A binder to this site on Coenzyme PQQ synthesis protein D, from Intestinibacter bartlettii, faces a mixed chemical problem. Nonpolar side chains lie beside charged ones and next to exposed backbone, and covering the former risks stripping water from polar groups that then need new partners. The binder is a nanobody of 126 residues. Its structures are predictions, and each verdict on binding rests on a computed interface score, with nothing measured.

Target sequence: MWFNVIMKIKSGYIFRNIADQPMVIPVSDRIADFNGIISLNEAGAFLWRLLEPGAERDELISALLGEYDLSRTDAEKDVDDFIKILSERNVLENQ

Starting nanobody sequence: QVQLVESGGGLVQPGGSLRLSCAASGSIFGINIRGWYRQAPGKQRELVAHISSGGSTDYADSVKGRFTISRDNAKNTVYLQMNSLKPEDTAVYYCNEFRFDGPSGGVGIYDVTVSWGQGTQVTVSS

Structure prediction before any mutation:
């Protein structure tokens, strides 16, 4: 199976730095309803920003390898783990 | 879960000052962001200020230069020093906490739990 499917963050999520902490917040009619908020470390935020317009798996892996000092095996695992978590939280289009 | 209790609200003249306190108890340590929000009658709750465990701060544009958020980790308390108060600052002020829970995957994803206090009234009246 070829892994060139475009993955994209659903509309209705916003990325903000809150006191220098990357946070992803579901857009709501009521700000007090902060349900489903995710916080990201630096690498997670990097991947999230790439997924906002849409990206393929190999693009994410290549971007990690270019930005961070890690093996390709580690980059593949990190991307796959990140995508799995996002899929489980239903934040990707094609879910 | 953390319990948050605000204090220090009251009635003050325009141009005056107040200091709000937010004491935390319960499961109080870990990675968190503490903050202040406010809600005027008939309006939605809005951000005033945030402070992280490491001391990084944010402010709403409407309060920059007038309000200062700070924290005393030994007392598990966050403060909001409010100077040069204006009638439009009249609101119920709520403290909150974003607490970061759960394991980081290889790329570091945390679930965030939000806790709120009951609020303290600030009234700025000429």
């Amino acid at each position: 199976m070829w892994f060139n499917v475009i993955m994209k963050i659903k509309s209705g999520y916003i990325f903000r730095n809150i006191a220098d902490q990357p946070m992803v917040i579901p857009v709501s009619d009521r700000i007090a309803d902060f349900n489903g908020i995710i916080s990201l470390n630096e690498a997670g935020a990097f991947l999230w920003r790439l997924l906002e317009p849409g990206a393929e798996r190999d693009e994410l892996i290549s971007a990690l390898l270019g930005e961070y000092d890690l093996s390709r095996t580690d980059a593949e695992k990190d991307v796959d783990d990140f995508i799995k978590i996002l899929s489980e939280r239903n934040v990707l289009e094609n879910q | 879960q953390v319990q948050l209790v605000e204090s220090g609200g009251g009635l003050v003249q325009p141009g005056g000052s107040l200091r709000l306190s937010c004491a935390a108890s319960g499961s109080i340590f870990g990675i968190n962001i503490r903050g202040w929000y406010r809600q005027a009658p008939g309006k939605q709750r809005e951000l005033v200020a945030h402070i992280s465990s490491g001391g990084s701060t944010d402010y709403a544009d409407s309060v920059k230069g007038r309000f200062t958020i700070s924290r005393d980790n030994a007392k598990n308390t966050v403060y909001l020093q409010m100077n040069s108060l204006k009638p439009e600052d009249t609101a119920v002020y709520y403290c909150n906490e974003f607490r970061f829970d759960g394991p980081s995957g290889g790329v570091g994803i945390y679930d965030v739990t939000v806790s709120w206090g009951q609020g303290t009234q600030v009234t700025v009246s000429s």

Numbering runs sequentially along each chain, with no antibody scheme. At the outset, the binder's CDR3 loop lays V107 and I109 against the target's helices, pairs its backbone with target I37, S39 and N41, and sets F98 and F100 against target M23 and its neighbors. CDR1 and CDR2 meet the target around A19, while framework residues cover target F34. Each mutant is made from the best design so far, initially this one, and compared with it.

The first mutant changes S to I at position 52, in CDR2, and is inferior by the score. The serine only grazes target A19, yet with isoleucine no reliable pose is found. A bulky, branched side chain may not fit here, and the edit is dropped.

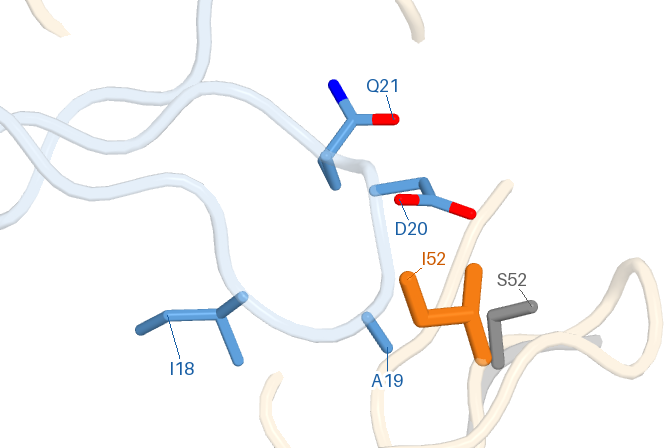
S to I at position 52, laid onto the earlier pose near target I18, A19, D20 and Q21, with the old side chain gray, the new one orange and target residues blue. Here and below, any dashes link polar atoms that lie close in one sampled model; the discussion ignores those that don't recur across predictions.

Changing Y to L at position 110, in CDR3, is predicted to be harmless but no improvement. Leucine, like tyrosine, rests on target S39 and hydrogen bonds to it backbone to backbone, which suggests that the ring is dispensable. Some contacts come and go elsewhere, and tyrosine stays.

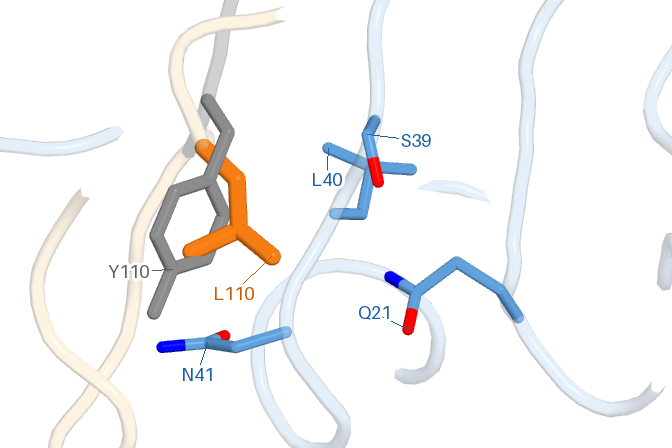
Y to L at position 110, with target Q21, S39, L40 and N41.

Three CDR3 edits come together: G to D at position 106, V to Y at position 107 and D to S at position 111. Their predicted effect is negative. The mutant cannot be placed with confidence, so explanations are tentative. Aspartate brings a like charge near target D78, tyrosine may overfill valine's seat among target A43, L47, D78 and F82, and serine cannot keep the salt bridge to target R89. None is retained.

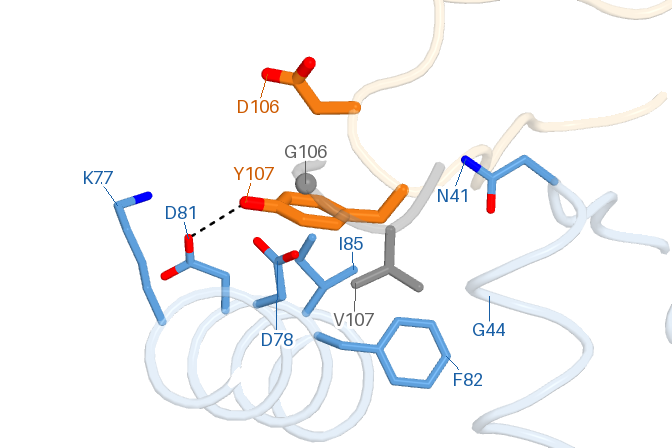
V to Y at position 107 and G to D at position 106, with target N41, G44, K77, D78, D81, F82 and I85.

Combining D to W at position 58 with F to G at position 98 is expected to reduce affinity greatly. In CDR2, D58 had hydrogen bonded to the backbone of target A19; in CDR3, F98 had covered target I18, M23, F34 and I37. No dependable pose remains. Removing a ring from a nonpolar patch is plausibly costly, though the tryptophan may share the blame, and both edits are discarded.

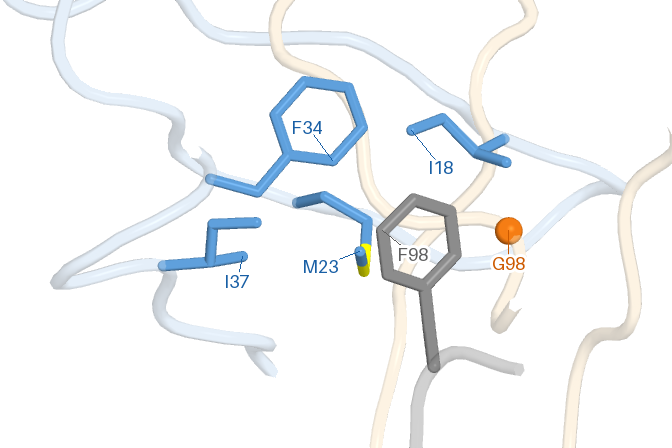
F to G at position 98, laid onto the earlier pose beside target I18, M23, F34 and I37.

With G to R at position 106 and V to P at position 107, the mutant is far superior by the score. Where glycine hardly reached target D78, arginine forms salt bridges with target D74 and D78, and its backbone hydrogen bonds to target N41. Proline keeps valine's contacts with target A43, L47, D78 and F82, and its ring may hold the loop in a suitable shape. Binder I109 also gains contact with target R89, and Y110 with target N41. This comparison cannot divide the credit, and both edits enter the best design so far.

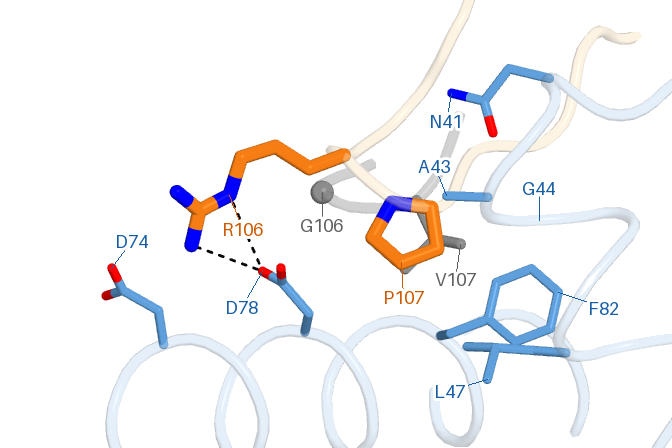
V to P at position 107 and G to R at position 106, with target N41, A43, G44, L47, D74, D78 and F82.

The edit S to G at position 52 is predicted to be helpful. Glycine brushes target A19 just as serine did, and binder I109 actually loses contact with target F82, so the contacts do not explain the gain. Together with the isoleucine result, it suggests that a small residue suits this spot. G52 is carried forward.

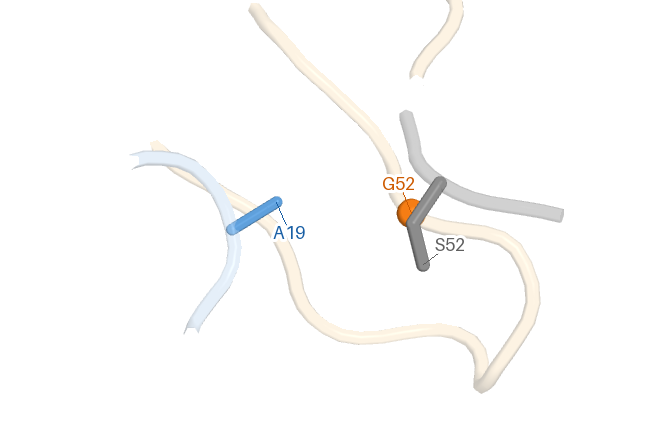
S to G at position 52, with target A19.

Next door, I to L at position 51 leaves the score about level. Either isomer makes only glancing contact with target A19, so the exchange offers the target little that is new. Isoleucine remains.

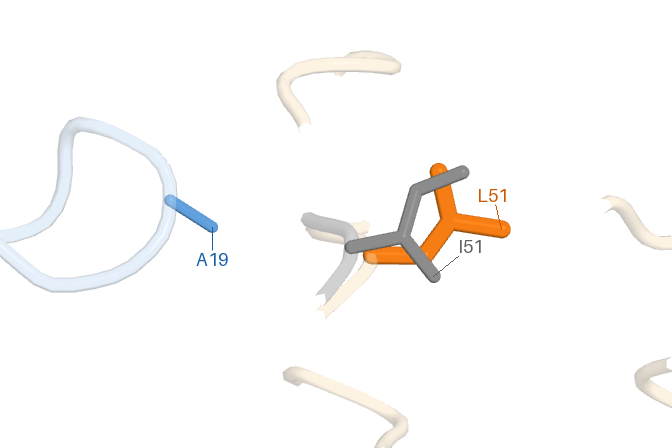
I to L at position 51, with target A19.

A mutant carrying I to P at position 33, I to F at position 51 and R to I at position 106 has a strongly negative predicted effect. In CDR1, proline loses the hold that I33 had on target I18, A19 and Q21. F51 makes no lasting contact, and binder S56 and D58 lose contacts around target A19. I106 gives up the salt bridges and the backbone bond to target N41. With losses in separate regions, no one edit can be blamed, and all are set aside.

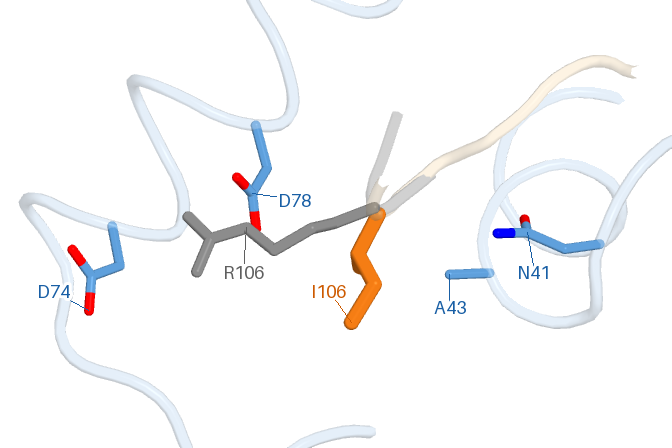
R to I at position 106, with target N41, A43, D74 and D78.

The edits R to H at position 106, P to W at position 107 and I to D at position 109 are together predicted to be very harmful. The model finds no convincing pose. Tryptophan may be too large for proline's seat, and aspartate puts a charge where I109 lay against target I38, I85 and R89, a largely nonpolar setting. Histidine is also a poor mimic of arginine's charge. The best design so far is unchanged.

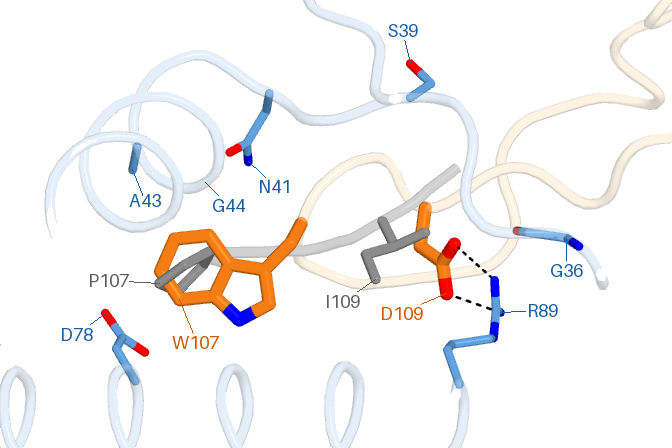
P to W at position 107 and I to D at position 109, with target G36, S39, N41, A43, G44, D78 and R89.

Pairing I to R at position 31 with F to L at position 100 gives a mutant far inferior by the score. In CDR1, arginine hydrogen bonds to target Q21, which isoleucine scarcely touched. In CDR3, leucine keeps phenylalanine's contacts with target Q21 and M23 but no longer reaches S39, and binder Y110 comes away from target L40. The lost ring may matter more than the added bond, although the edits are not separated. The pair is not kept.

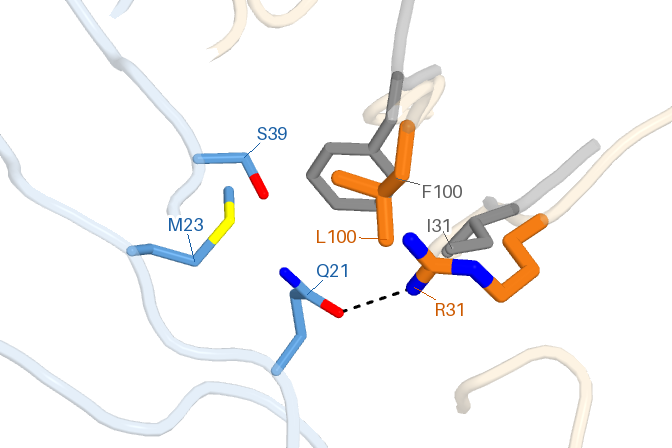
F to L at position 100 and I to R at position 31, with target Q21, M23 and S39.

Restoring the starting residues, with R to G at position 106 and P to V at position 107, is expected to reduce affinity sharply. Glycine retains the backbone bond to target N41 and valine touches the same residues as proline, but the salt bridges disappear and binder I109 leaves target R89. The loss could reflect missing charge, a looser loop or both. R106 and P107 stay.

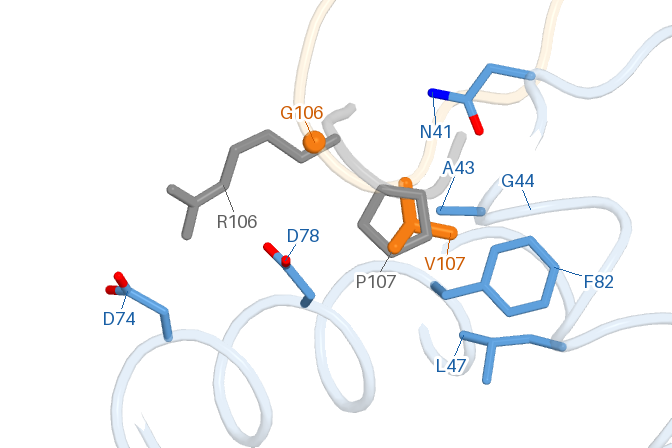
P to V at position 107 and R to G at position 106, with target N41, A43, G44, L47, D74, D78 and F82.

For D to E at position 58, S to P at position 104 and P to T at position 107, the predicted effect is strongly negative. Glutamate preserves the bond to the backbone of target A19, and P104 loses only a faint contact with target I85. Threonine keeps target A43 but lets go of L47, D78 and F82. That poorer packing is the likeliest cause, though a new proline could also bend the loop. None of these edits is adopted.

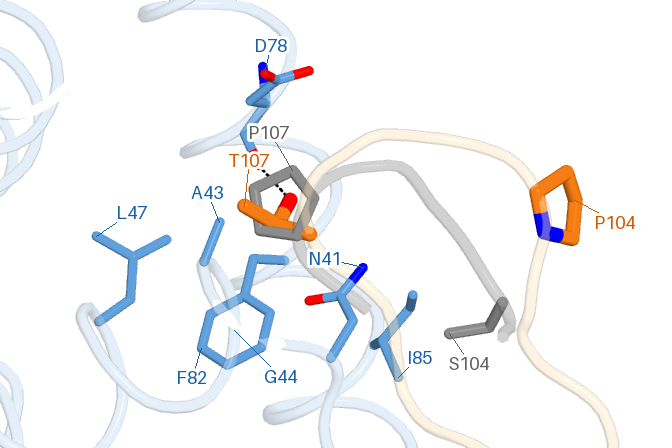
P to T at position 107 and S to P at position 104, with target N41, A43, G44, L47, D78, F82 and I85.

Making S to K at position 56 along with P to N at position 107 is predicted to be highly harmful. In CDR2, lysine still lies against target A19 and D20 but lacks serine's hydrogen bond to D20. Asparagine leaves proline's seat for target I85, and binder R106 and G108 each lose a backbone bond to target N41. A polar residue at 107 may thus unsettle its neighbors too. Both edits are rejected.

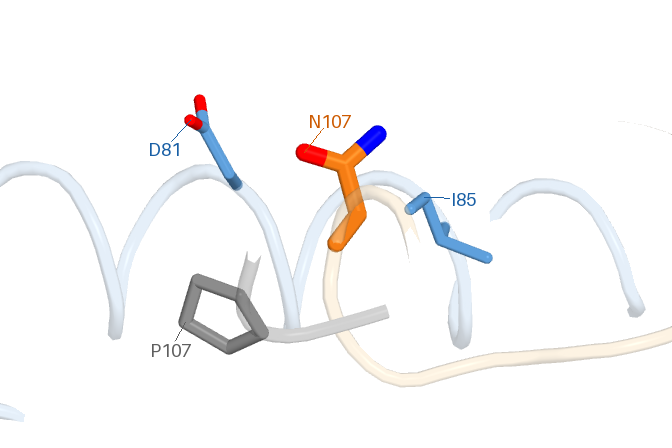
P to N at position 107, with the old binder laid onto the new pose beside target D81 and I85.

On its own, R to A at position 106 is predicted to be harmless, ranking about even. Alanine gives up the salt bridges to target D74 and D78 while keeping the backbone bond to N41. Those charge pairs apparently add little, perhaps because water competes for them. This points toward proline as the source of the earlier joint gain, without proving it. With no improvement, arginine is retained.

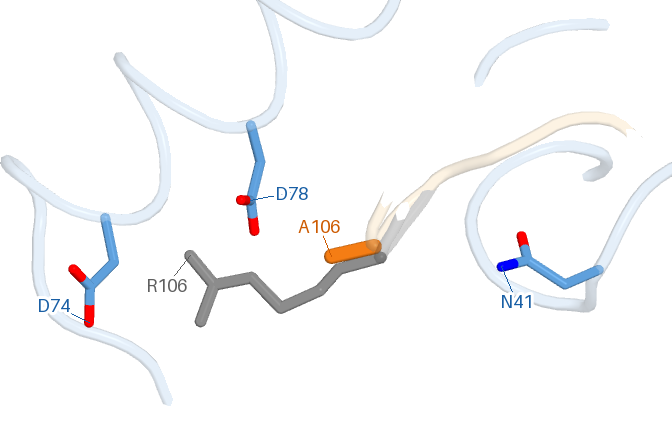
R to A at position 106, with target N41, D74 and D78.

The mutant with F to S at position 98 and G to Y at position 108 is much inferior by the score. Serine abandons the ring's contacts with target M23, F34 and I37, the pose shifts, and binder V114 loses target F34. Tyrosine keeps glycine's backbone bonds to target N41 and adds contact with I85. The uncovered nonpolar patch is a reasonable suspect, though tyrosine could also strain the loop. Neither edit is kept.

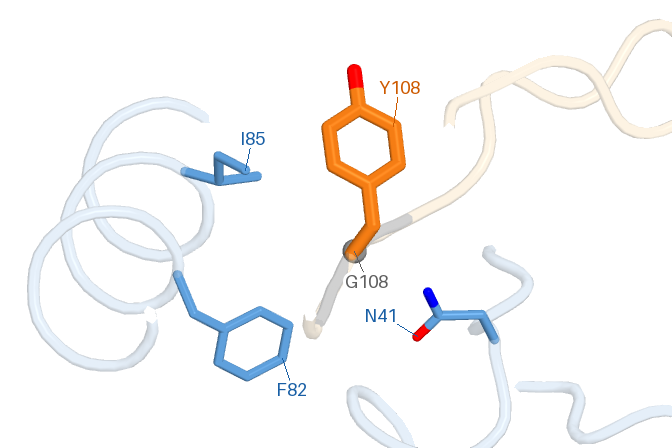
G to Y at position 108, with target N41, F82 and I85.

Introducing G to I at position 108 and Y to R at position 110 is expected to reduce affinity substantially. Isoleucine presses against target N41, G44 and F82, while binder P107 loses target A43, L47 and D78, as if crowded out. Arginine keeps the backbone pairing with target S39 but loses tyrosine's packing on S39, L40 and N41. The new contacts seem a poor trade for the old, and the mutant is set aside.

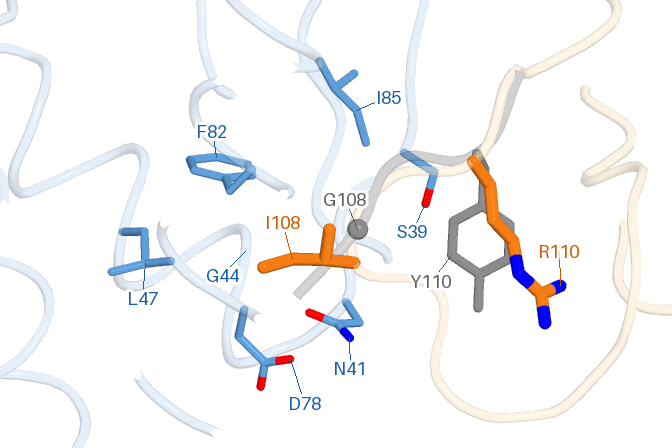
G to I at position 108 and Y to R at position 110, with target S39, N41, G44, L47, D78, F82 and I85.

Tested alone, R to I at position 106 has a negative predicted effect. Isoleucine merely skims target N41, A43 and D78, losing both the salt bridges and the backbone bond to N41. Since alanine does without the salt bridges at no apparent cost, the backbone bond is the likelier explanation: branching close to the main chain may disturb its geometry. Arginine again stays.

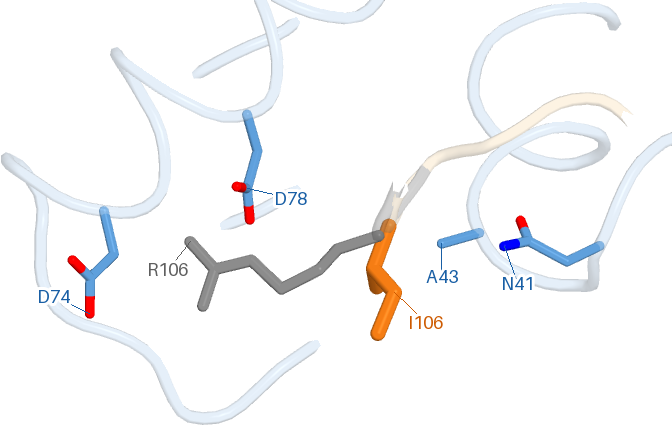
R to I at position 106, with target N41, A43, D74 and D78.

Together, I to R at position 31, I to V at position 33 and G to S at position 102 are expected to enhance affinity. R31, like isoleucine, only grazes target Q21, and V33 keeps target A19 while releasing I18 and Q21. S102 lightly touches target Q21, S39, L40 and N41, where glycine had no steady contact. Binder P103 gains a backbone bond to target N41 and binder Q44 meets target I31, but binder F98 and Y110 shed some packing. These mixed changes single out no cause, and all three edits join the best design so far.

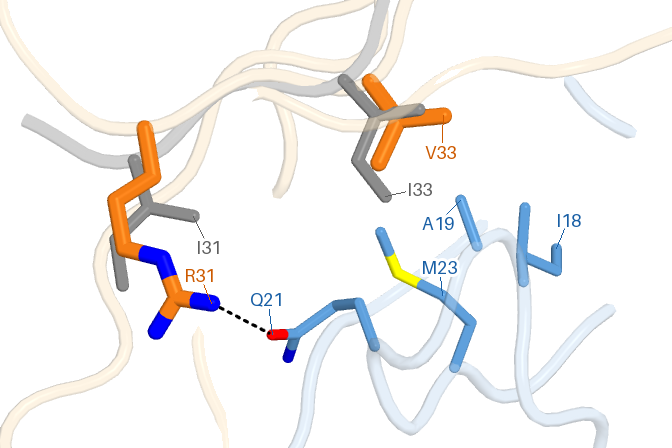
I to V at position 33 and I to R at position 31, with target I18, A19, Q21 and M23.

Changing D to I at position 58 and P to E at position 107 is predicted to be severely harmful. No trustworthy pose emerges. Isoleucine cannot make aspartate's hydrogen bond to the backbone of target A19, and glutamate would put a negative charge among target A43, L47, L64 and F82, close to acidic D78. Either could contribute, and both are discarded.

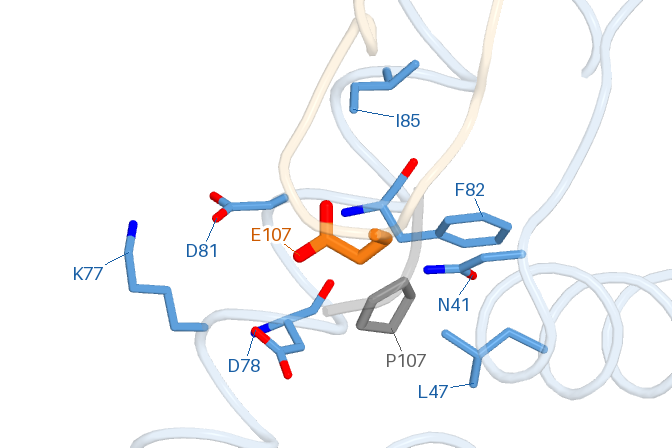
P to E at position 107, with target N41, L47, K77, D78, D81, F82 and I85.

The best design overall therefore differs from the start by R31, V33, G52, S102, R106 and P107. It is far superior by the score, and its interface is predicted with confidence.

Final nanobody sequence: QVQLVESGGGLVQPGGSLRLSCAASGSIFGRNVRGWYRQAPGKQRELVAHIGSGGSTDYADSVKGRFTISRDNAKNTVYLQMNSLKPEDTAVYYCNEFRFDSPSGRPGIYDVTVSWGQGTQVTVSS

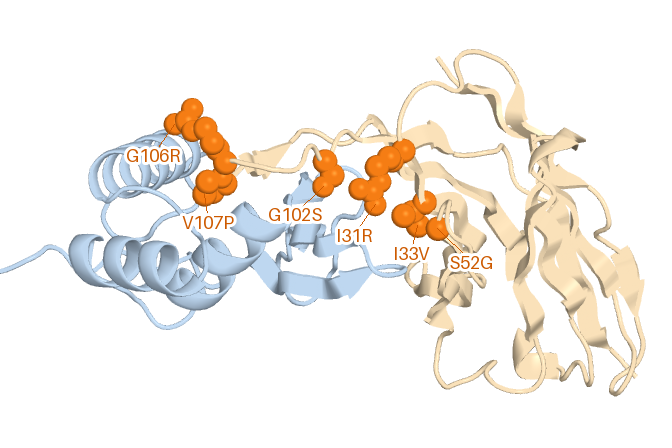
The whole final complex, with the target pale blue, the binder pale orange and side chains that differ from the start as orange spheres.

The predictions favor a binder whose CDR3 combines nonpolar packing with backbone hydrogen bonds. At binder position 107 they favor compact proline, seated among target A43, L47, L64, D78 and F82; every mutant with an aromatic, polar or charged residue there ranks lower, though always alongside other edits. Similarly indirect evidence favors glycine at 108, isoleucine at 109 against target I38, L40, I85 and R89, and phenylalanine at 98 and 100 to cover target F34, I37 and M23. The backbones of binder 106, 108 and 110 should stay bonded to target N41 and S39. Position 106 accepts arginine or alanine and disfavors isoleucine, while 110 accepts tyrosine or leucine.

At the other end of the site, the predictions favor glycine at binder position 52. The best design also keeps the hydrogen bonds from binder S56 and D58 to target D20 and A19, and the salt bridge from binder D111 to target R89, though none is tested alone. The changes to avoid appear to be added bulk at 52, 107 or 108, charge on the nonpolar patches, loss of the phenylalanine rings, and anything that pulls the CDR3 backbone away from target N41.